Substitutions in an antibody Fv against ornithine aminotransferase

The binder covers a largely helical surface on ornithine aminotransferase from Pentapetalae, where charged and polar side chains lie beside a short loop bearing proline and tyrosine. All structures and binding effects described here come from computer prediction, not laboratory measurement.

Target sequence: MHKLSLDISQFYRSAQLGQELRHHLLKIQQQYPNYIREVQGRGLFNAVELNSKNLCPISAYDICLQLKERVLAKPTHDTIIRLTPPLSISLDELQEASKALSDVLEHDLPKMQKAKPEHVSPTSSNICDRCIE

Starting Fv: VH: EVQLQESGPSLVKPSQTLSLTCSVTGDSVTFNSWSWIRKFPGNKLEYMGYISYEGKTDYHPSLKSRISITRDTSKNQYYLQLNSVTTEDTATYYCARRPLDYWGQGTSVTVSS VL: DIVLTQSPATLSVTPGDSVSLSCRASQSVLQNLHWYQQKSHESPRLLIKYANYLQSGIPSRFSGSGSGTDFTLSINSVETEDFGMYFCQQSLDDPRTFGGGTKLEIK

Heavy and light chain residues carry the prefixes H: and L:, and residues without a prefix belong to the target. Numbering is sequential along each chain. Initially, the heavy chain lies mainly along the helix from Lys99 to His107, while the light chain meets the Tyr32 to Tyr35 loop and the stretch from Pro110 to Lys114. Each variant is built on and compared with the template, meaning the best design so far.

Following H:Tyr50 to His in CDR-H2, predicted affinity decreases relative to the template. The tyrosine packs against His107 and hydrogen bonds to it. Histidine is shorter and may not reach well enough to do both, although the variant has no reliable pose in which to check this.

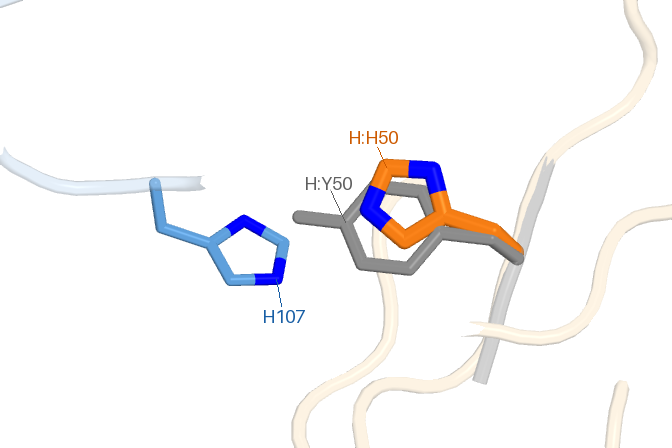
H:Tyr50 to His beside His107, with the old side chain gray, the new one orange and target residues blue, as in all close-ups. The close-ups each come from a single predicted structure, whose polar contacts are dashed; the description keeps to bonds found in a majority of the models.

With H:Tyr50 to Lys, plus H:Arg98 to Lys and H:Asp101 to Ser in CDR-H3, the modelled hold on the target loosens. In the template, H:Arg98 forms a salt bridge with Glu106 and joins H:Tyr50 against His107, while H:Asp101 only grazes Gln31. Lysine offers neither a ring nor arginine's flat guanidinium group, so packing around His107 may suffer. The pose is uncertain, and the effects cannot be separated.

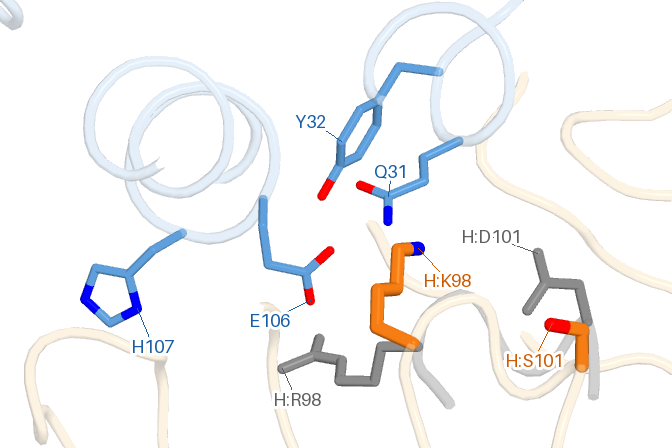
H:Arg98 to Lys and H:Asp101 to Ser, with Gln31, Glu106 and His107.

When H:Phe31 to Ile in CDR-H1 is introduced with L:Leu92 to Tyr and L:Asp93 to Val in CDR-L3, predicted binding declines. The original residues rest against Lys99, Pro110 and Lys114, respectively. Valine cannot keep the aspartate's salt bridge with Lys114, and isoleucine offers Lys99 no aromatic face. Either could matter, but the model does not place this variant with confidence.

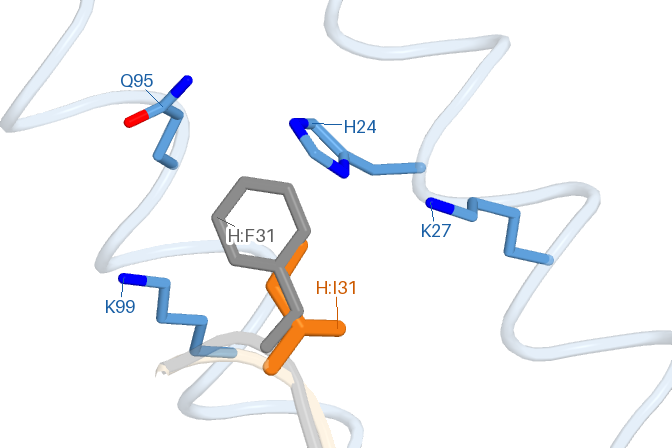
H:Phe31 to Ile near Gln95 and Lys99, with the variant overlaid on the template's pose.

The binder carrying H:Asp101 to Ala, L:Leu30 to Tyr in CDR-L1 and L:Tyr53 to Ala in CDR-L2 compares unfavorably with the template in computed binding. Alanine removes the ring that covers Pro33 and Asn34, a plausible cost. The variant also enlarges the side chain against Gln113 and trims the one near Gln31, and no dependable pose shows which change matters.

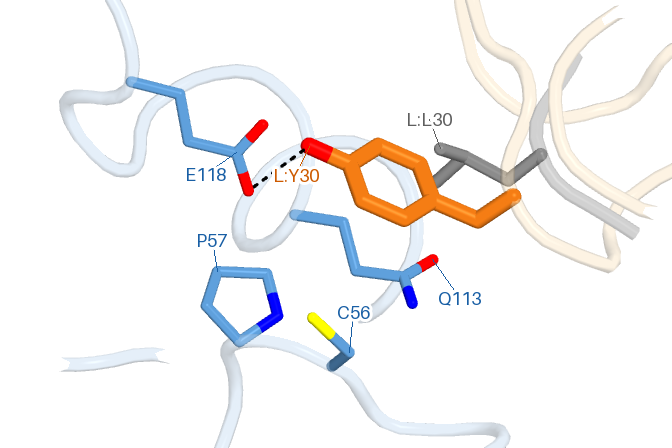
L:Leu30 to Tyr, with Cys56, Pro57 and Gln113.

Against the template, the H:Asn32 to His variant roughly ties on predicted affinity. Both side chains hydrogen bond to Gln31 from CDR-H1, which suggests that a ring nitrogen can stand in for the amide. With no clear gain, the template keeps asparagine.

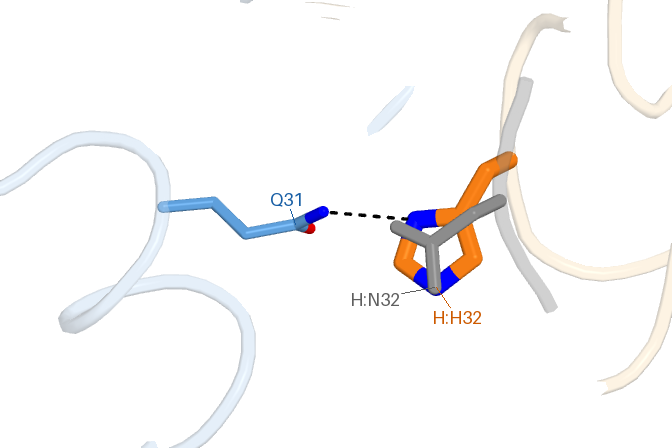
H:Asn32 to His beside Gln31.

Following H:Tyr53 to Trp in CDR-H2, expected affinity decreases. The tyrosine lies against the helix at Lys99, Ala100 and Asp103. A bulkier indole may fit that surface poorly, though the new contacts remain unresolved.

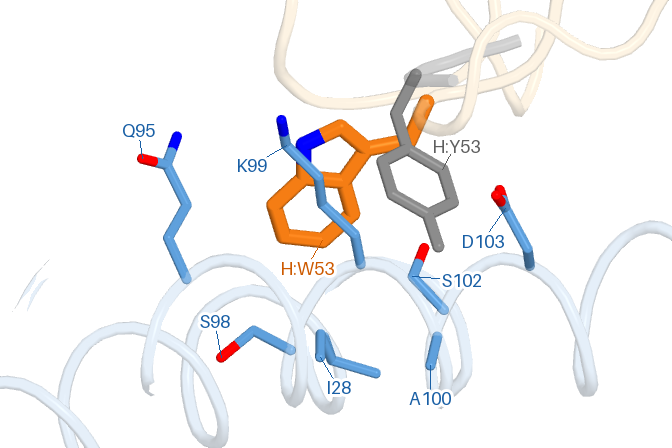
H:Tyr53 to Trp, with Lys99, Ala100 and Asp103.

With L:Tyr50 to Arg in CDR-L2, the predicted hold on the target loosens. The tyrosine sits against Tyr32, Asn34 and Tyr35, an uncharged patch of loop. A long, positively charged side chain may be hard to accommodate there, but no trustworthy pose emerges to confirm it.

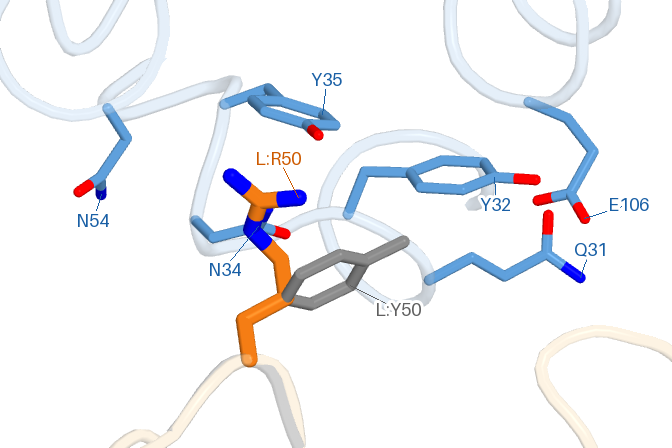
L:Tyr50 to Arg near Tyr32, Asn34 and Tyr35, with the variant overlaid on the template's pose.

When H:Asn32 to Tyr, H:Tyr50 to Gln and H:Tyr53 to Glu enter the template together, modelled binding declines. These substitutions put a large ring in place of Gln31's hydrogen bond partner, remove the ring against His107, and bring a negative charge toward Asp103. Each could be costly, and the uncertain pose singles out none of them.

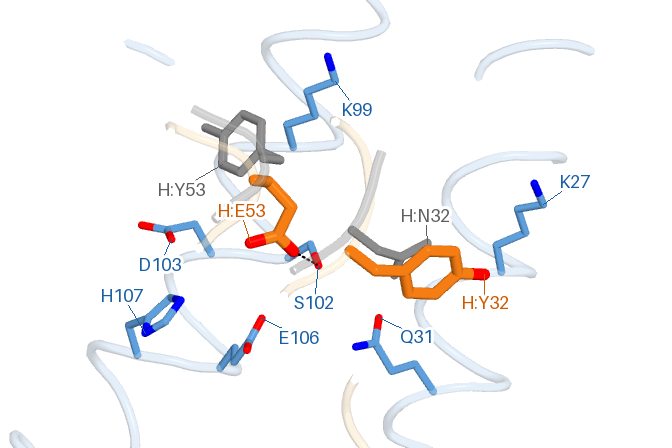
H:Asn32 to Tyr and H:Tyr53 to Glu, with Gln31, Lys99 and Asp103.

The binder carrying L:Tyr50 to Thr compares very favorably with the template in computed binding. Threonine gives up the contact with Tyr32, stays against Asn34 and Tyr35, and adds a hydrogen bond to Asn34 and packing with Asn54. CDR-H3 also gains contacts: H:Arg97 packs against Gln31, the backbone of H:Arg98 hydrogen bonds to that residue, and H:Pro99 meets Tyr32. Meanwhile, framework residue L:Lys49 loses its contacts with Pro33 and the Gln30 backbone.

A short polar side chain probably lets the binder settle closer to the loop than either tyrosine or arginine allows. This variant becomes the template.

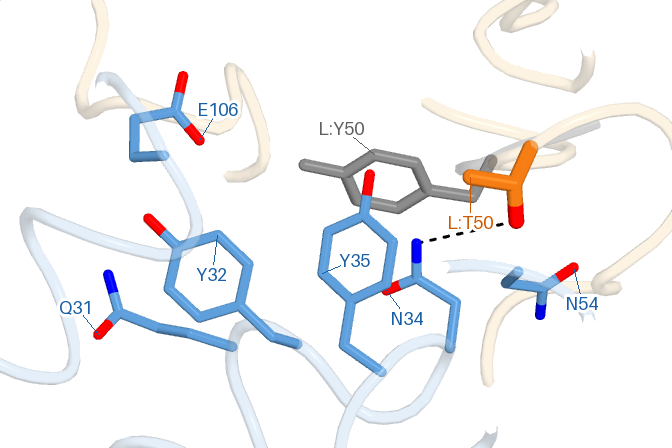
L:Tyr50 to Thr, with Tyr32, Asn34, Tyr35 and Asn54.

The variant combining H:Phe31 to Trp with H:Glu54 to Arg wins against the template on predicted affinity. Phenylalanine packs only against Lys99, whereas the broader tryptophan also covers His24, Gln95 and Ser98. In CDR-H2, the glutamate pairs with Arg70 but sits near the like charge of Asp103; arginine removes that repulsion and forms a salt bridge with Glu96 instead. H:Tyr53 gains a hydrogen bond to Glu96, while H:Arg98 loses one to His107. Wider packing and better charge matching may both contribute, and both substitutions are carried forward.

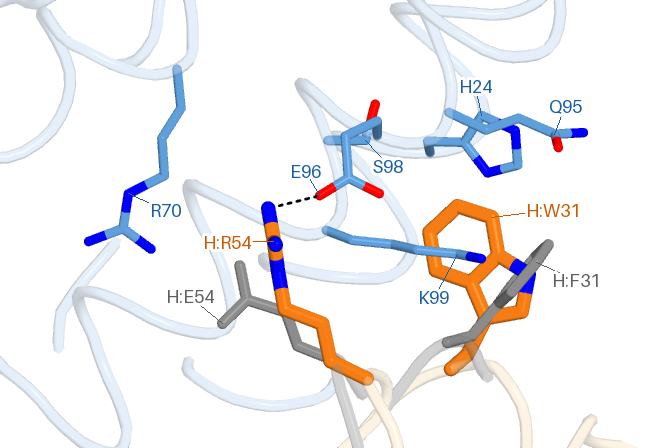
H:Phe31 to Trp and H:Glu54 to Arg, with His24, Arg70, Gln95, Glu96, Ser98 and Lys99.

Following H:Ser33 to Leu in CDR-H1, L:Gln31 to Trp in CDR-L1 and L:Asp93 to Met, predicted affinity decreases. The serine's hydrogen bond to His107 and the aspartate's salt bridge with Lys114 both disappear, and the binder adopts a different pose. H:Leu33 now meets Glu96, and L:Met93 has no consistent partner. Where L:Gln31 only brushes Lys53, Asn54 and Glu133, the tryptophan packs against Arg13, Gln16, Leu17 and Leu91 and hydrogen bonds to the Ile89 backbone. Trading polar anchors for hydrophobic bulk may encourage this less favorable arrangement.

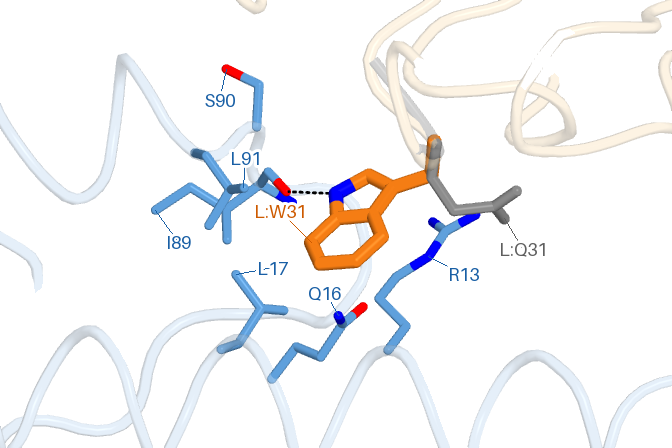
L:Gln31 to Trp near Arg13, Gln16, Leu17 and Leu91, with the template overlaid on the new pose.

With L:Tyr53 to Phe, the modelled hold on the target is essentially unchanged. Either ring packs against Pro33 and Asn34, so the hydroxyl appears dispensable. The template retains tyrosine.

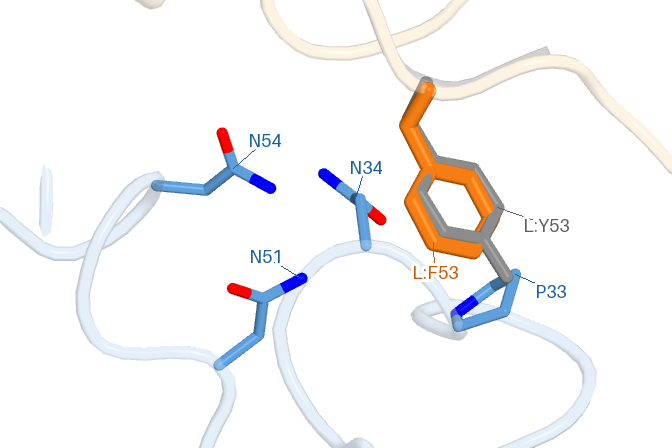
L:Tyr53 to Phe beside Pro33 and Asn34.

When L:Leu92 to Phe, L:Asp94 to Glu and L:Arg96 to Leu are introduced into CDR-L3, predicted binding improves. In this template, L:Leu92 touches Pro110 and Lys114; phenylalanine leaves Pro110, stays against Lys114 and gains a backbone hydrogen bond to it. Neither acid at L:94 makes a steady target contact. L:Leu96 gives up the arginine's salt bridge and hydrogen bond with Glu106, and H:Arg98 loses its backbone bond to Gln31 and its packing on His107.

With so much lost, the contacts do not fully explain the gain. H:Arg98 still pairs with Glu106, which may make a second arginine unnecessary. All three substitutions pass into the template.

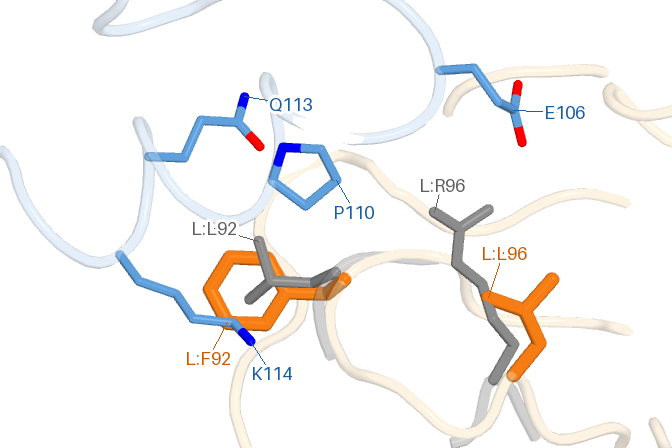
L:Leu92 to Phe and L:Arg96 to Leu, with Glu106, Pro110 and Lys114.

The binder carrying H:Ser33 to Pro, H:Arg98 to Tyr and H:Asp101 to Asn compares very unfavorably with the template in computed binding. Proline lacks the hydroxyl that serine offers His107, and tyrosine cannot maintain the remaining salt bridge with Glu106. These seem likelier causes than the change at H:Asp101, which scarcely reaches Gln31, but the binder's placement is too uncertain to tell.

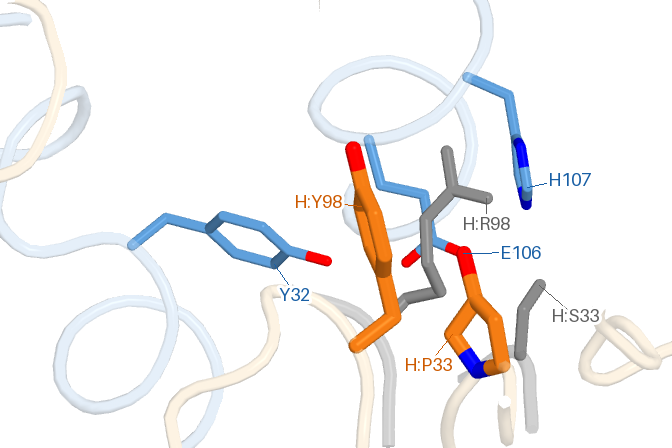
H:Ser33 to Pro and H:Arg98 to Tyr, with Tyr32, Glu106 and His107.

The variant combining L:Lys49 to Gln with L:Phe92 to Pro loses heavily to the template on predicted affinity. Glutamine keeps the lysine's packing against Asn34 and adds a hydrogen bond to the Gln31 backbone. Proline still touches Lys114 but loses the backbone hydrogen bond, perhaps because its ring constrains CDR-L3. H:Tyr53 also loses its bond to Glu96, and L:Thr50 its contact with Asn54. This suggests a shift across the interface that cannot be assigned to either substitution alone.

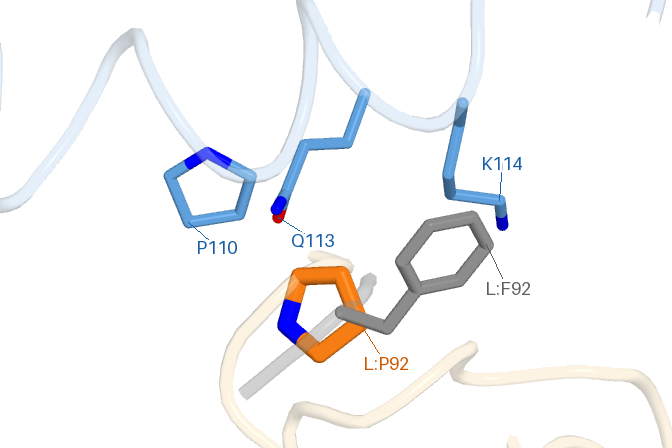
L:Phe92 to Pro, with Pro110, Gln113 and Lys114.

The best design overall carries H:Phe31 to Trp, H:Glu54 to Arg, L:Tyr50 to Thr, L:Leu92 to Phe, L:Asp94 to Glu and L:Arg96 to Leu. It is predicted to bind far better than the starting Fv, and its interface is modelled with confidence.

Final Fv: VH: EVQLQESGPSLVKPSQTLSLTCSVTGDSVTWNSWSWIRKFPGNKLEYMGYISYRGKTDYHPSLKSRISITRDTSKNQYYLQLNSVTTEDTATYYCARRPLDYWGQGTSVTVSS VL: DIVLTQSPATLSVTPGDSVSLSCRASQSVLQNLHWYQQKSHESPRLLIKTANYLQSGIPSRFSGSGSGTDFTLSINSVETEDFGMYFCQQSFDEPLTFGGGTKLEIK

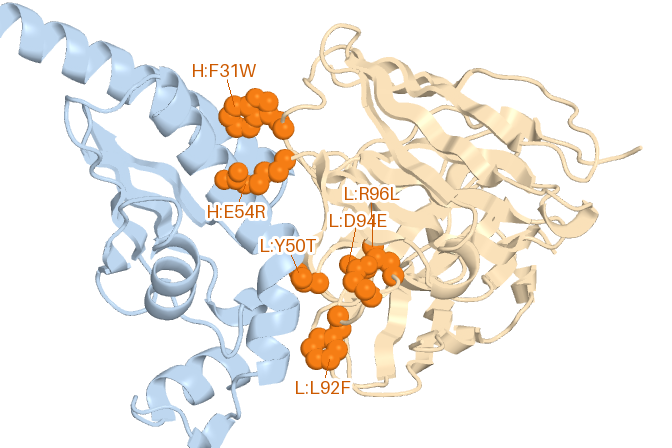
The whole final complex, with the target pale blue, the binder pale orange and side chains that differ from the start as orange spheres.

At the target's Tyr32 to Tyr35 loop, the predictions favor a small polar residue at L:50, with threonine giving the only gain traced to a single substitution. Beside it, either tyrosine or phenylalanine at L:53 covers Pro33 and Asn34. Gln31 accepts a hydrogen bond partner such as asparagine or histidine at H:32. Along the helix, single substitutions support keeping tyrosine at H:50 against His107 and at H:53 against Lys99 and Asp103.

The remaining preferences rest on combined substitutions and are less certain. The predictions favor a broad aromatic at H:31 over Lys99, arginine at H:54 for Glu96 and at H:98 for Glu106, serine at H:33 for His107, and phenylalanine at L:92 with aspartate at L:93 around Lys114. They argue against arginine at L:50, histidine at H:50 and tryptophan at H:53. More tentatively, they disfavor acids near Asp103, proline at H:33 or L:92, and hydrophobic replacements for the polar partners of His107 and Lys114.